A tryptophan lies on a helix of the target, a DUF1320 domain-containing protein from Desulfuromonadales, just ahead of two glycines and a loop. This patch was the site for a nanobody binder. All structures and binding outcomes here were computed, with no affinity measurements behind them.

Target sequence: MPYSQLADIQERIPEDILLQLTDDADTGSVDEAKVTAAITRGDSEIDAWCGGRYSVPFATVPPIIAELSADLATYYLYSRRQEIIPESRSDRYKANQALLKAISAGQVQLPGAASAKTGATRIEVTSNDRLFNRGSLKGGF

Starting nanobody: QVQLQESGGGLVQPGGSLRLSCAASGTIVRINLMGWYRQAPGKERELVASINSRGYILYAESVEGRFTISRDNVKNTLYLQMNSLKPEDTAMYYCRDITEGSWGQGTQVTVSS

Modelled complex:
Amino acid sequence: MPYSQLADIQERIPEDILLQLTDDADTGSVDEAKVTAAITRGDSEIDAWCGGRYSVPFATVPPIIAELSADLATYYLYSRRQEIIPESRSDRYKANQALLKAISAGQVQLPGAASAKTGATRIEVTSNDRLFNRGSLKGGF
Amino acid sequence: QVQLQESGGGLVQPGGSLRLSCAASGTIVRINLMGWYRQAPGKERELVASINSRGYILYAESVEGRFTISRDNVKNTLYLQMNSLKPEDTAMYYCRDITEGSWGQGTQVTVSS
Repeated sequence: MPYSQLADIQERIPEDILLQLTDDADTGSVDEAKVTAAITRGDSEIDAWCGGRYSVPFATVPPIIAELSADLATYYLYSRRQEIIPESRSDRYKANQALLKAISAGQVQLPGAASAKTGATRIEVTSNDRLFNRGSLKGGF
Repeated sequence: QVQLQESGGGLVQPGGSLRLSCAASGTIVRINLMGWYRQAPGKERELVASINSRGYILYAESVEGRFTISRDNVKNTLYLQMNSLKPEDTAMYYCRDITEGSWGQGTQVTVSS
């Protein structure tokens, strides 16, 4: 489940620039698949950092996580086409990284988010538990 | 439901290398985020590295340049190549399917002279 949507990206990037950043096939339209990929990339980063302390993916998305998702996706869209990203975009990315690291370290709390099953309770899955049938592999796994 | 099995941990001297493997089985979602976390005694579990199904990689700053994460989607196996190991890398290392929320049992890495 994505933490942000195309509309959130459109609030951050002028439409003509978003077209330039995504329209590899020269269709004249924003390529929504490229936006989805950028959101997925950012959300993966959020889940990796937050996953030590919180149950991820977030079932109920905290507002700060939704903002981070849209900001990261915006940065990654700019990085698709531009070798020199505007300083304001790079500064925001650095701030987003600092915030994610602070969340990971427990310096910033996410109220209402479910805690991860970590250190407090050990769930044991042994090599001998491979008794379940292997599911079919799907695509580029 | 995904089952994860780590291997490759052990005792190594500072500057040494280890390669961790994590075999995944069961019902595997083709679009997933996989990662390695570690937990040292008395510390909280922390991210080491992650890789998504498109190949986008993230490293914790403390391991960047020394560790390499990779995945083999045919064998459903996640790897962590650990070079230039330091005593502060001593921890239980856990494989995780972050998308599904699954954890492995862990494999101990001890770096000691």

Numbering runs sequentially along each chain, not by an antibody scheme. At the start, the binder's framework residues Tyr37 and Leu47 together covered target Ala48, Trp49, Gly51 and Gly52, while its three CDR loops met the helix between Ala37 and Gly51.

## Variant 1: L33F+Y56L

Predicted affinity fell sharply with L33F+Y56L. Binder Leu33 in CDR1 had rested on target Ser44, and Tyr56 in CDR2 on target Arg41. The variant could not be placed reliably, and neither substitution could be blamed alone.

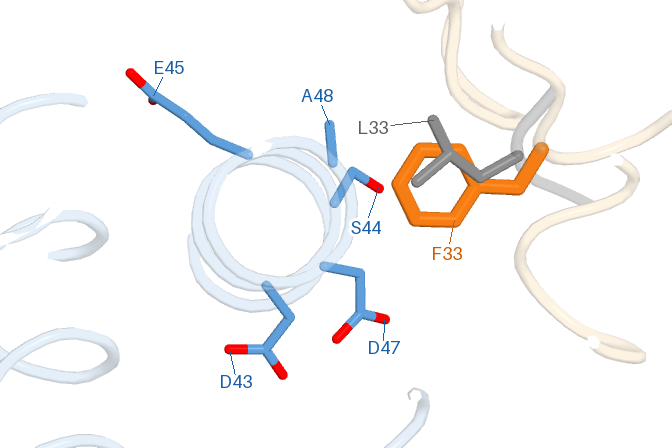
L33F laid onto the earlier pose, with the old side chain gray, the new one orange and target residues, including Ser44 and Asp47, blue. These views use one predicted model apiece and draw its polar contacts as dashes; only those that persist from model to model count as bonds in the text.

## Variant 2: R96K

R96K, in CDR3, raised predicted affinity and entered the working design. Lysine kept arginine's hydrogen bond to the target Gly51 backbone without packing against that residue. The pose shifted, bringing binder Trp103 against target Gly52, so the slimmer side chain may have let the binder settle better over the glycines.

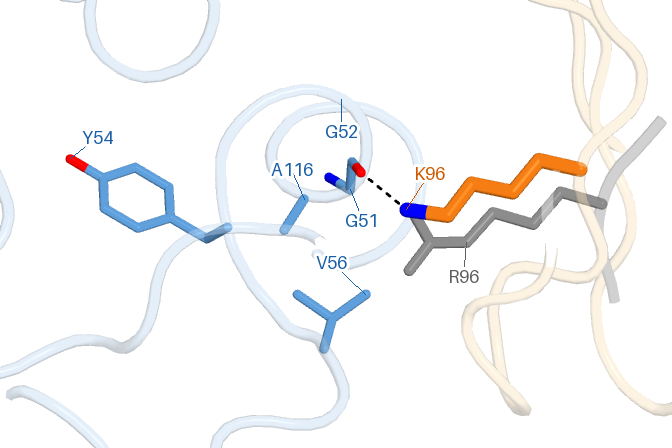
R96K beside target Gly51 and Gly52.

## Variant 3: L58D

With L58D in CDR2, predicted affinity fell steeply. Leucine had lain against target Glu45 and Trp49; with aspartate, no trustworthy pose emerged. A short acid would plausibly cover the tryptophan poorly and repel the glutamate.

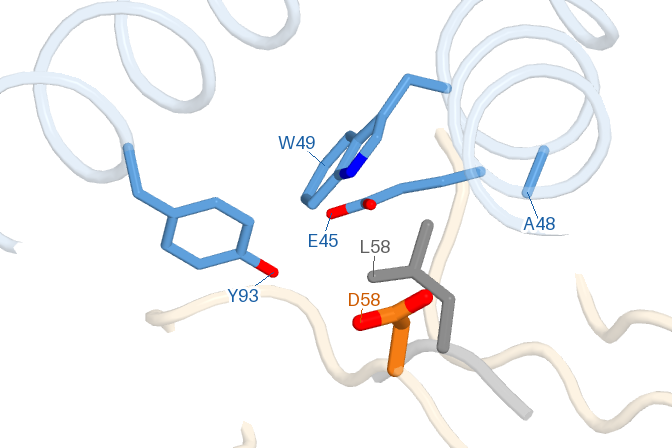
L58D near target Glu45 and Trp49.

## Variant 4: S50Y

S50Y caused a large fall in predicted affinity. This CDR2 serine had only grazed target Ala48, whereas tyrosine pressed against target Ser44, Glu45 and Ala48 and hydrogen-bonded to the Glu45 backbone. The binder moved, and its Glu61 lost a salt bridge to target Lys101, suggesting that the ring needed more room than was available.

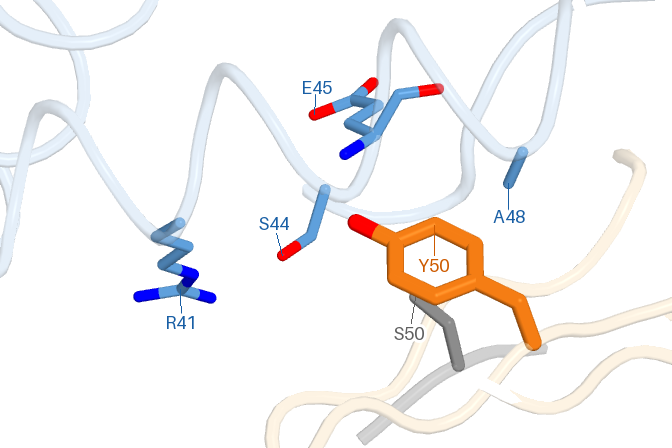
S50Y with target Ser44, Glu45 and Ala48.

## Variant 5: Y56P

Predicted affinity fell with Y56P. Proline still touched target Arg41, but in the altered pose binder Leu58 left target Trp49 and binder Trp103 left target Gly52. Proline's constrained backbone may have reshaped CDR2.

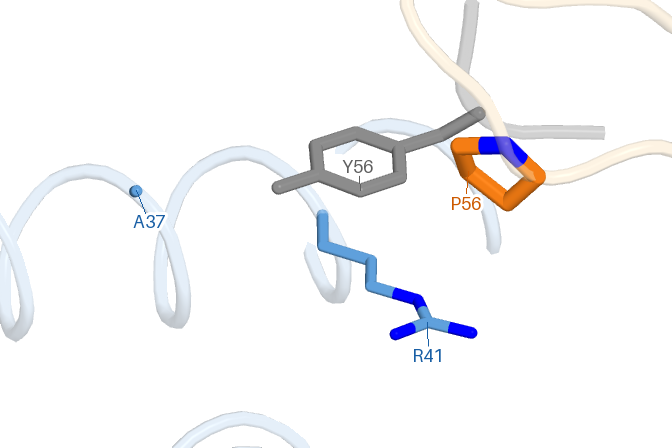
Y56P near target Ala37 and Arg41.

## Variant 6: N52D

Predicted affinity rose with N52D, which joined R96K in the working design. The CDR2 asparagine had hydrogen-bonded to target Ser44, which aspartate hardly reached after the pose changed. These contacts did not explain the gain, though attraction to nearby target Arg41 was one possibility.

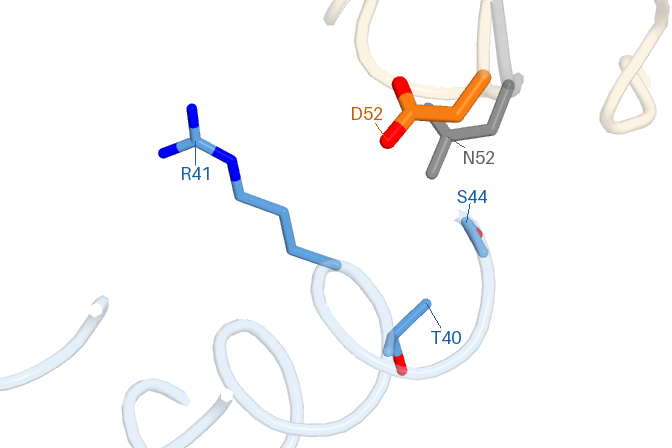
N52D alongside target Thr40, Arg41 and Ser44.

## Variant 7: S50A+L58K

Together, S50A+L58K lowered predicted affinity. Binder Ala50, like serine, only brushed target Ala48. Binder Lys58 kept leucine's contacts, adding a salt bridge to target Glu45 and a hydrogen bond to target Gln97. Elsewhere, binder Arg54 reached target Thr40, but binder Glu61 lost its bridge to target Lys101. Partly burying a charge may have cost more than the new bonds repaid, although neither substitution was isolated.

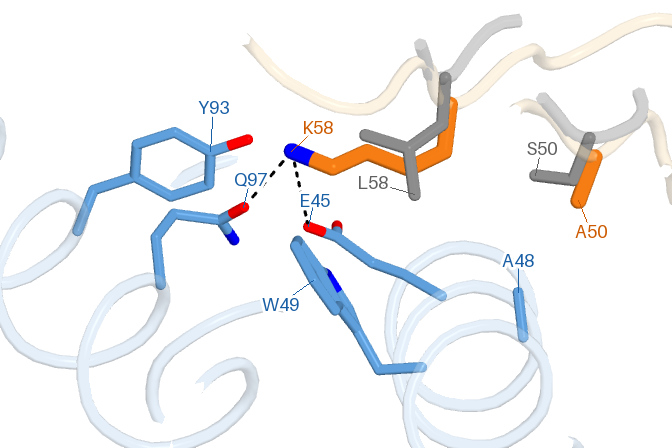
S50A+L58K with target Glu45, Ala48, Trp49 and Gln97.

## Variant 8: S50Y

Repeated with N52D present, S50Y made predicted affinity fall. Tyrosine replaced serine's slight contact with packing against target Glu45 and Ala48, while the binder shifted and its Tyr37 came off target Gly51. Again, bulk here seemed to disturb contacts elsewhere.

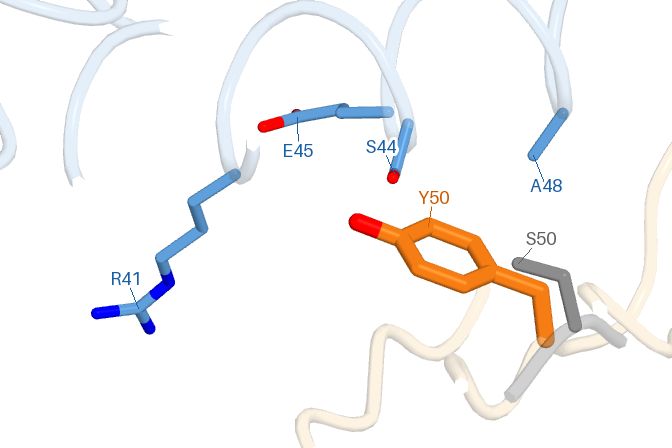
S50Y near target Arg41, Ser44, Glu45 and Ala48.

## Variant 9: L33D+Y56L

L33D+Y56L sent predicted affinity far below that of the working design. In a shifted pose, binder Asp33 hydrogen-bonded to target Ser44 where leucine had packed, and binder Leu56 still met target Arg41. Repulsion from target Asp47 or loss of the tyrosine ring could have contributed; both pairs containing Y56L fared badly, but neither isolated it.

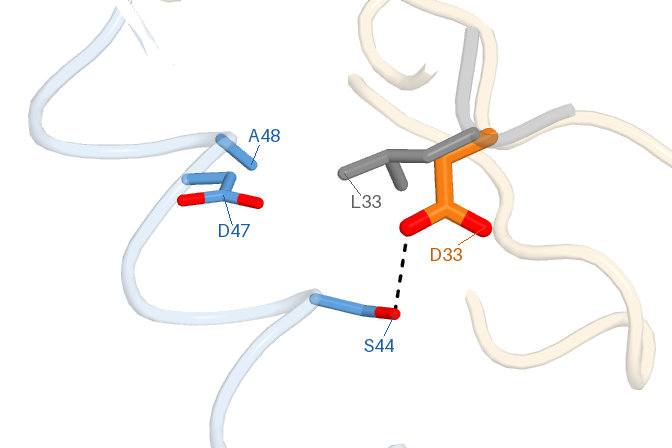
L33D beside target Ser44, Asp47 and Ala48.

## Variant 10: R30S+G101R

R30S+G101R brought a rise in predicted affinity, and both substitutions were carried forward. Position 30 in CDR1 made no stable target contact before or after. In CDR3, Gly101 had scarcely touched target Val56, whereas arginine lay along target Val56 and Pro57 and hydrogen-bonded to both backbones. Arginine's length and hydrogen-bond donors suit exposed loop carbonyls, which probably outweighed binder Trp103 leaving target Gly52 as the pose adjusted.

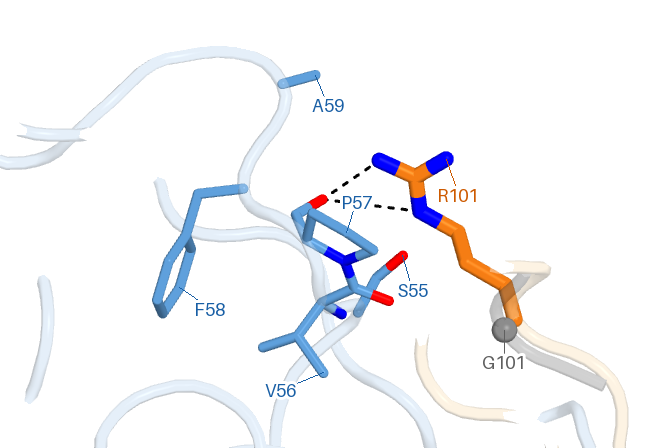
G101R at the target loop around Val56 and Pro57.

## Variant 11: I98N

Predicted affinity held about level with I98N, which was not kept. The CDR3 isoleucine had covered target Asp47 and Ala48; asparagine hydrogen-bonded to Asp47 and contacted it and target Pro57. The binder shifted, losing its Lys96 bond to target Gly51 and its Arg101 packing against target Val56, so gains and losses apparently cancelled.

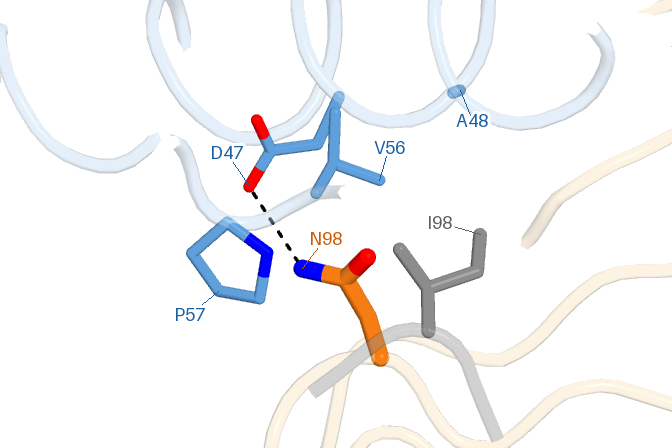
I98N with target Asp47, Ala48 and Pro57.

## Variant 12: D52I

A steep fall in predicted affinity followed D52I. Where aspartate had made little contact, isoleucine pressed on target Ser44 and Glu45, and binder Arg45 and Ser53 gained contacts too. However, the new pose cost binder Lys96 its bond to target Gly51, and binder Arg101 its packing along the target loop. Closer contact at CDR2 seemingly came at the expense of CDR3.

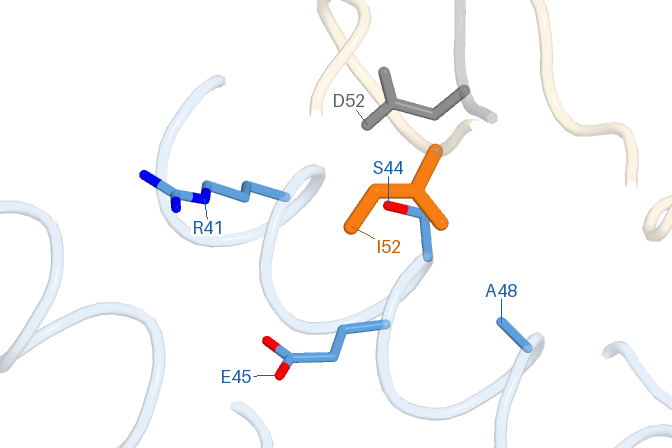
D52I near target Ser44 and Glu45.

## Variant 13: R101S

R101S lowered predicted affinity. The pose moved, and serine merely skimmed target Ser55 and Val56, without arginine's packing and backbone bonds at target Val56 and Pro57. Since binder Ser30 remained, this supported a contribution from Arg101 itself.

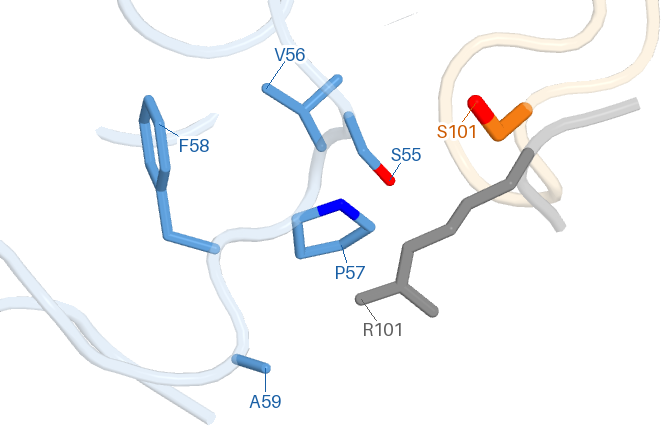
R101S beside target Ser55, Val56 and Pro57.

## Variant 14: L33T

L33T left predicted affinity essentially unchanged, and the working design kept leucine. Threonine exchanged packing against target Ser44 for a hydrogen bond. With the accompanying shift, binder Arg45, Asp52 and Trp103 gained contacts with target Thr118, Ser44 and Lys117, respectively. A small, neutral polar residue thus appeared tolerable here.

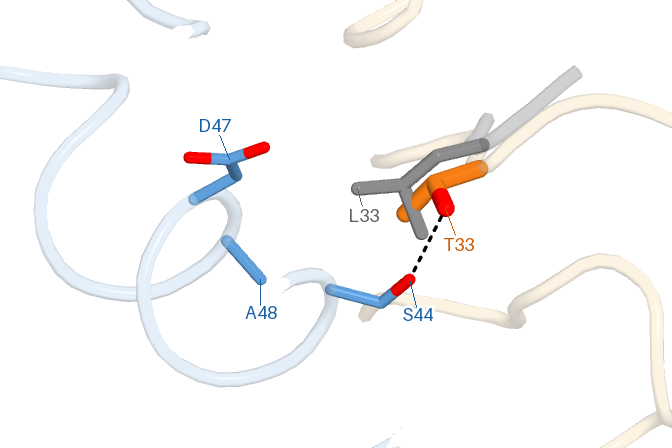
L33T with target Ser44, Asp47 and Ala48.

## Variant 15: I98V

With I98V, predicted affinity fell. Valine, one carbon smaller, retained contact with target Asp47 but lost Ala48. The repositioned binder gained contacts, including a salt bridge from its Glu44 to target Arg53, but its Lys96 bond to target Gly51 broke and its Arg101 lost part of its hold on the loop. Isoleucine may have helped seat those neighbors.

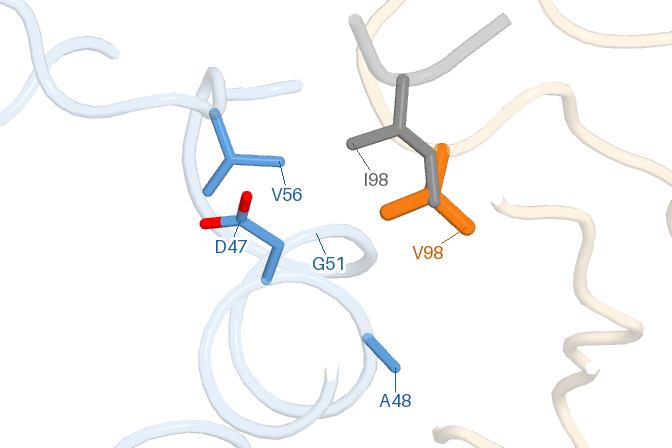
I98V near target Asp47, Ala48 and Gly51.

## Variant 16: K96R+T99G

Predicted affinity fell for K96R+T99G. Binder Arg96 preserved the backbone bond to target Gly51, and binder Gly99, like threonine, only grazed the target loop. As the pose changed, binder Arg101 lost its loop packing and its bond to target Pro57. The result fitted the earlier preference for lysine, though a more flexible CDR3 could also have been responsible.

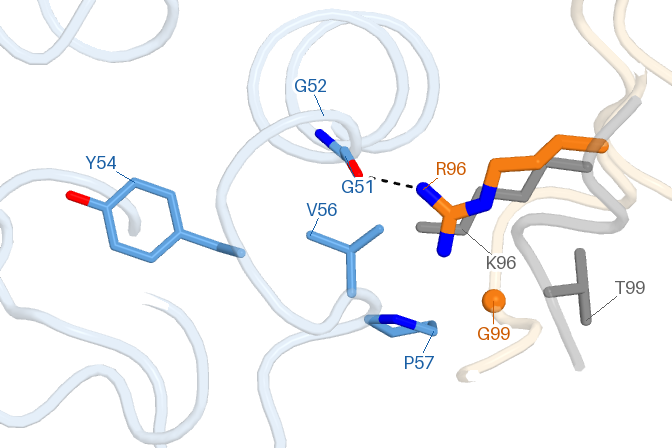
K96R+T99G with target Gly51, Val56 and Pro57.

## The final design

The best design carried R30S+N52D+R96K+G101R. Its predicted affinity stood far above the starting nanobody's, and its interface was modelled with confidence.

Final sequence: QVQLQESGGGLVQPGGSLRLSCAASGTIVSINLMGWYRQAPGKERELVASIDSRGYILYAESVEGRFTISRDNVKNTLYLQMNSLKPEDTAMYYCKDITERSWGQGTQVTVSS

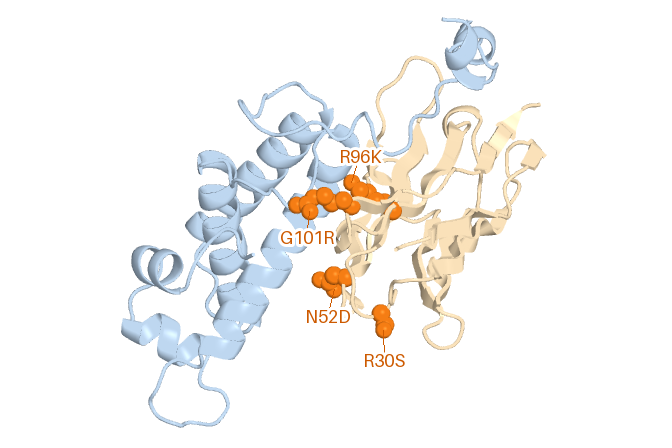
The final complex, with the target pale blue, the binder pale orange and the substituted side chains as orange spheres.

## What this target wants

The predictions favored hydrogen bonds to the target's backbone: from binder Tyr37 to Ala48, from a lysine at binder position 96 to Gly51, and from a long arginine at binder position 101 to Val56 and Pro57. Uncharged side chains covered the helix, with binder Leu47 and Leu58 on target Trp49, binder Ile98 on target Asp47 and Ala48, and binder Tyr56 on target Arg41. Binder position 52 did best with aspartate, while 33 accepted leucine or threonine and 98 tolerated asparagine.

In the binder, the predictions disfavored tyrosine at 50, isoleucine at 52, proline at 56, aspartate at 58, valine at 98 and serine at 101. Extra contacts along the helix did not raise predicted affinity when they displaced the binder from the target's glycines and adjoining loop.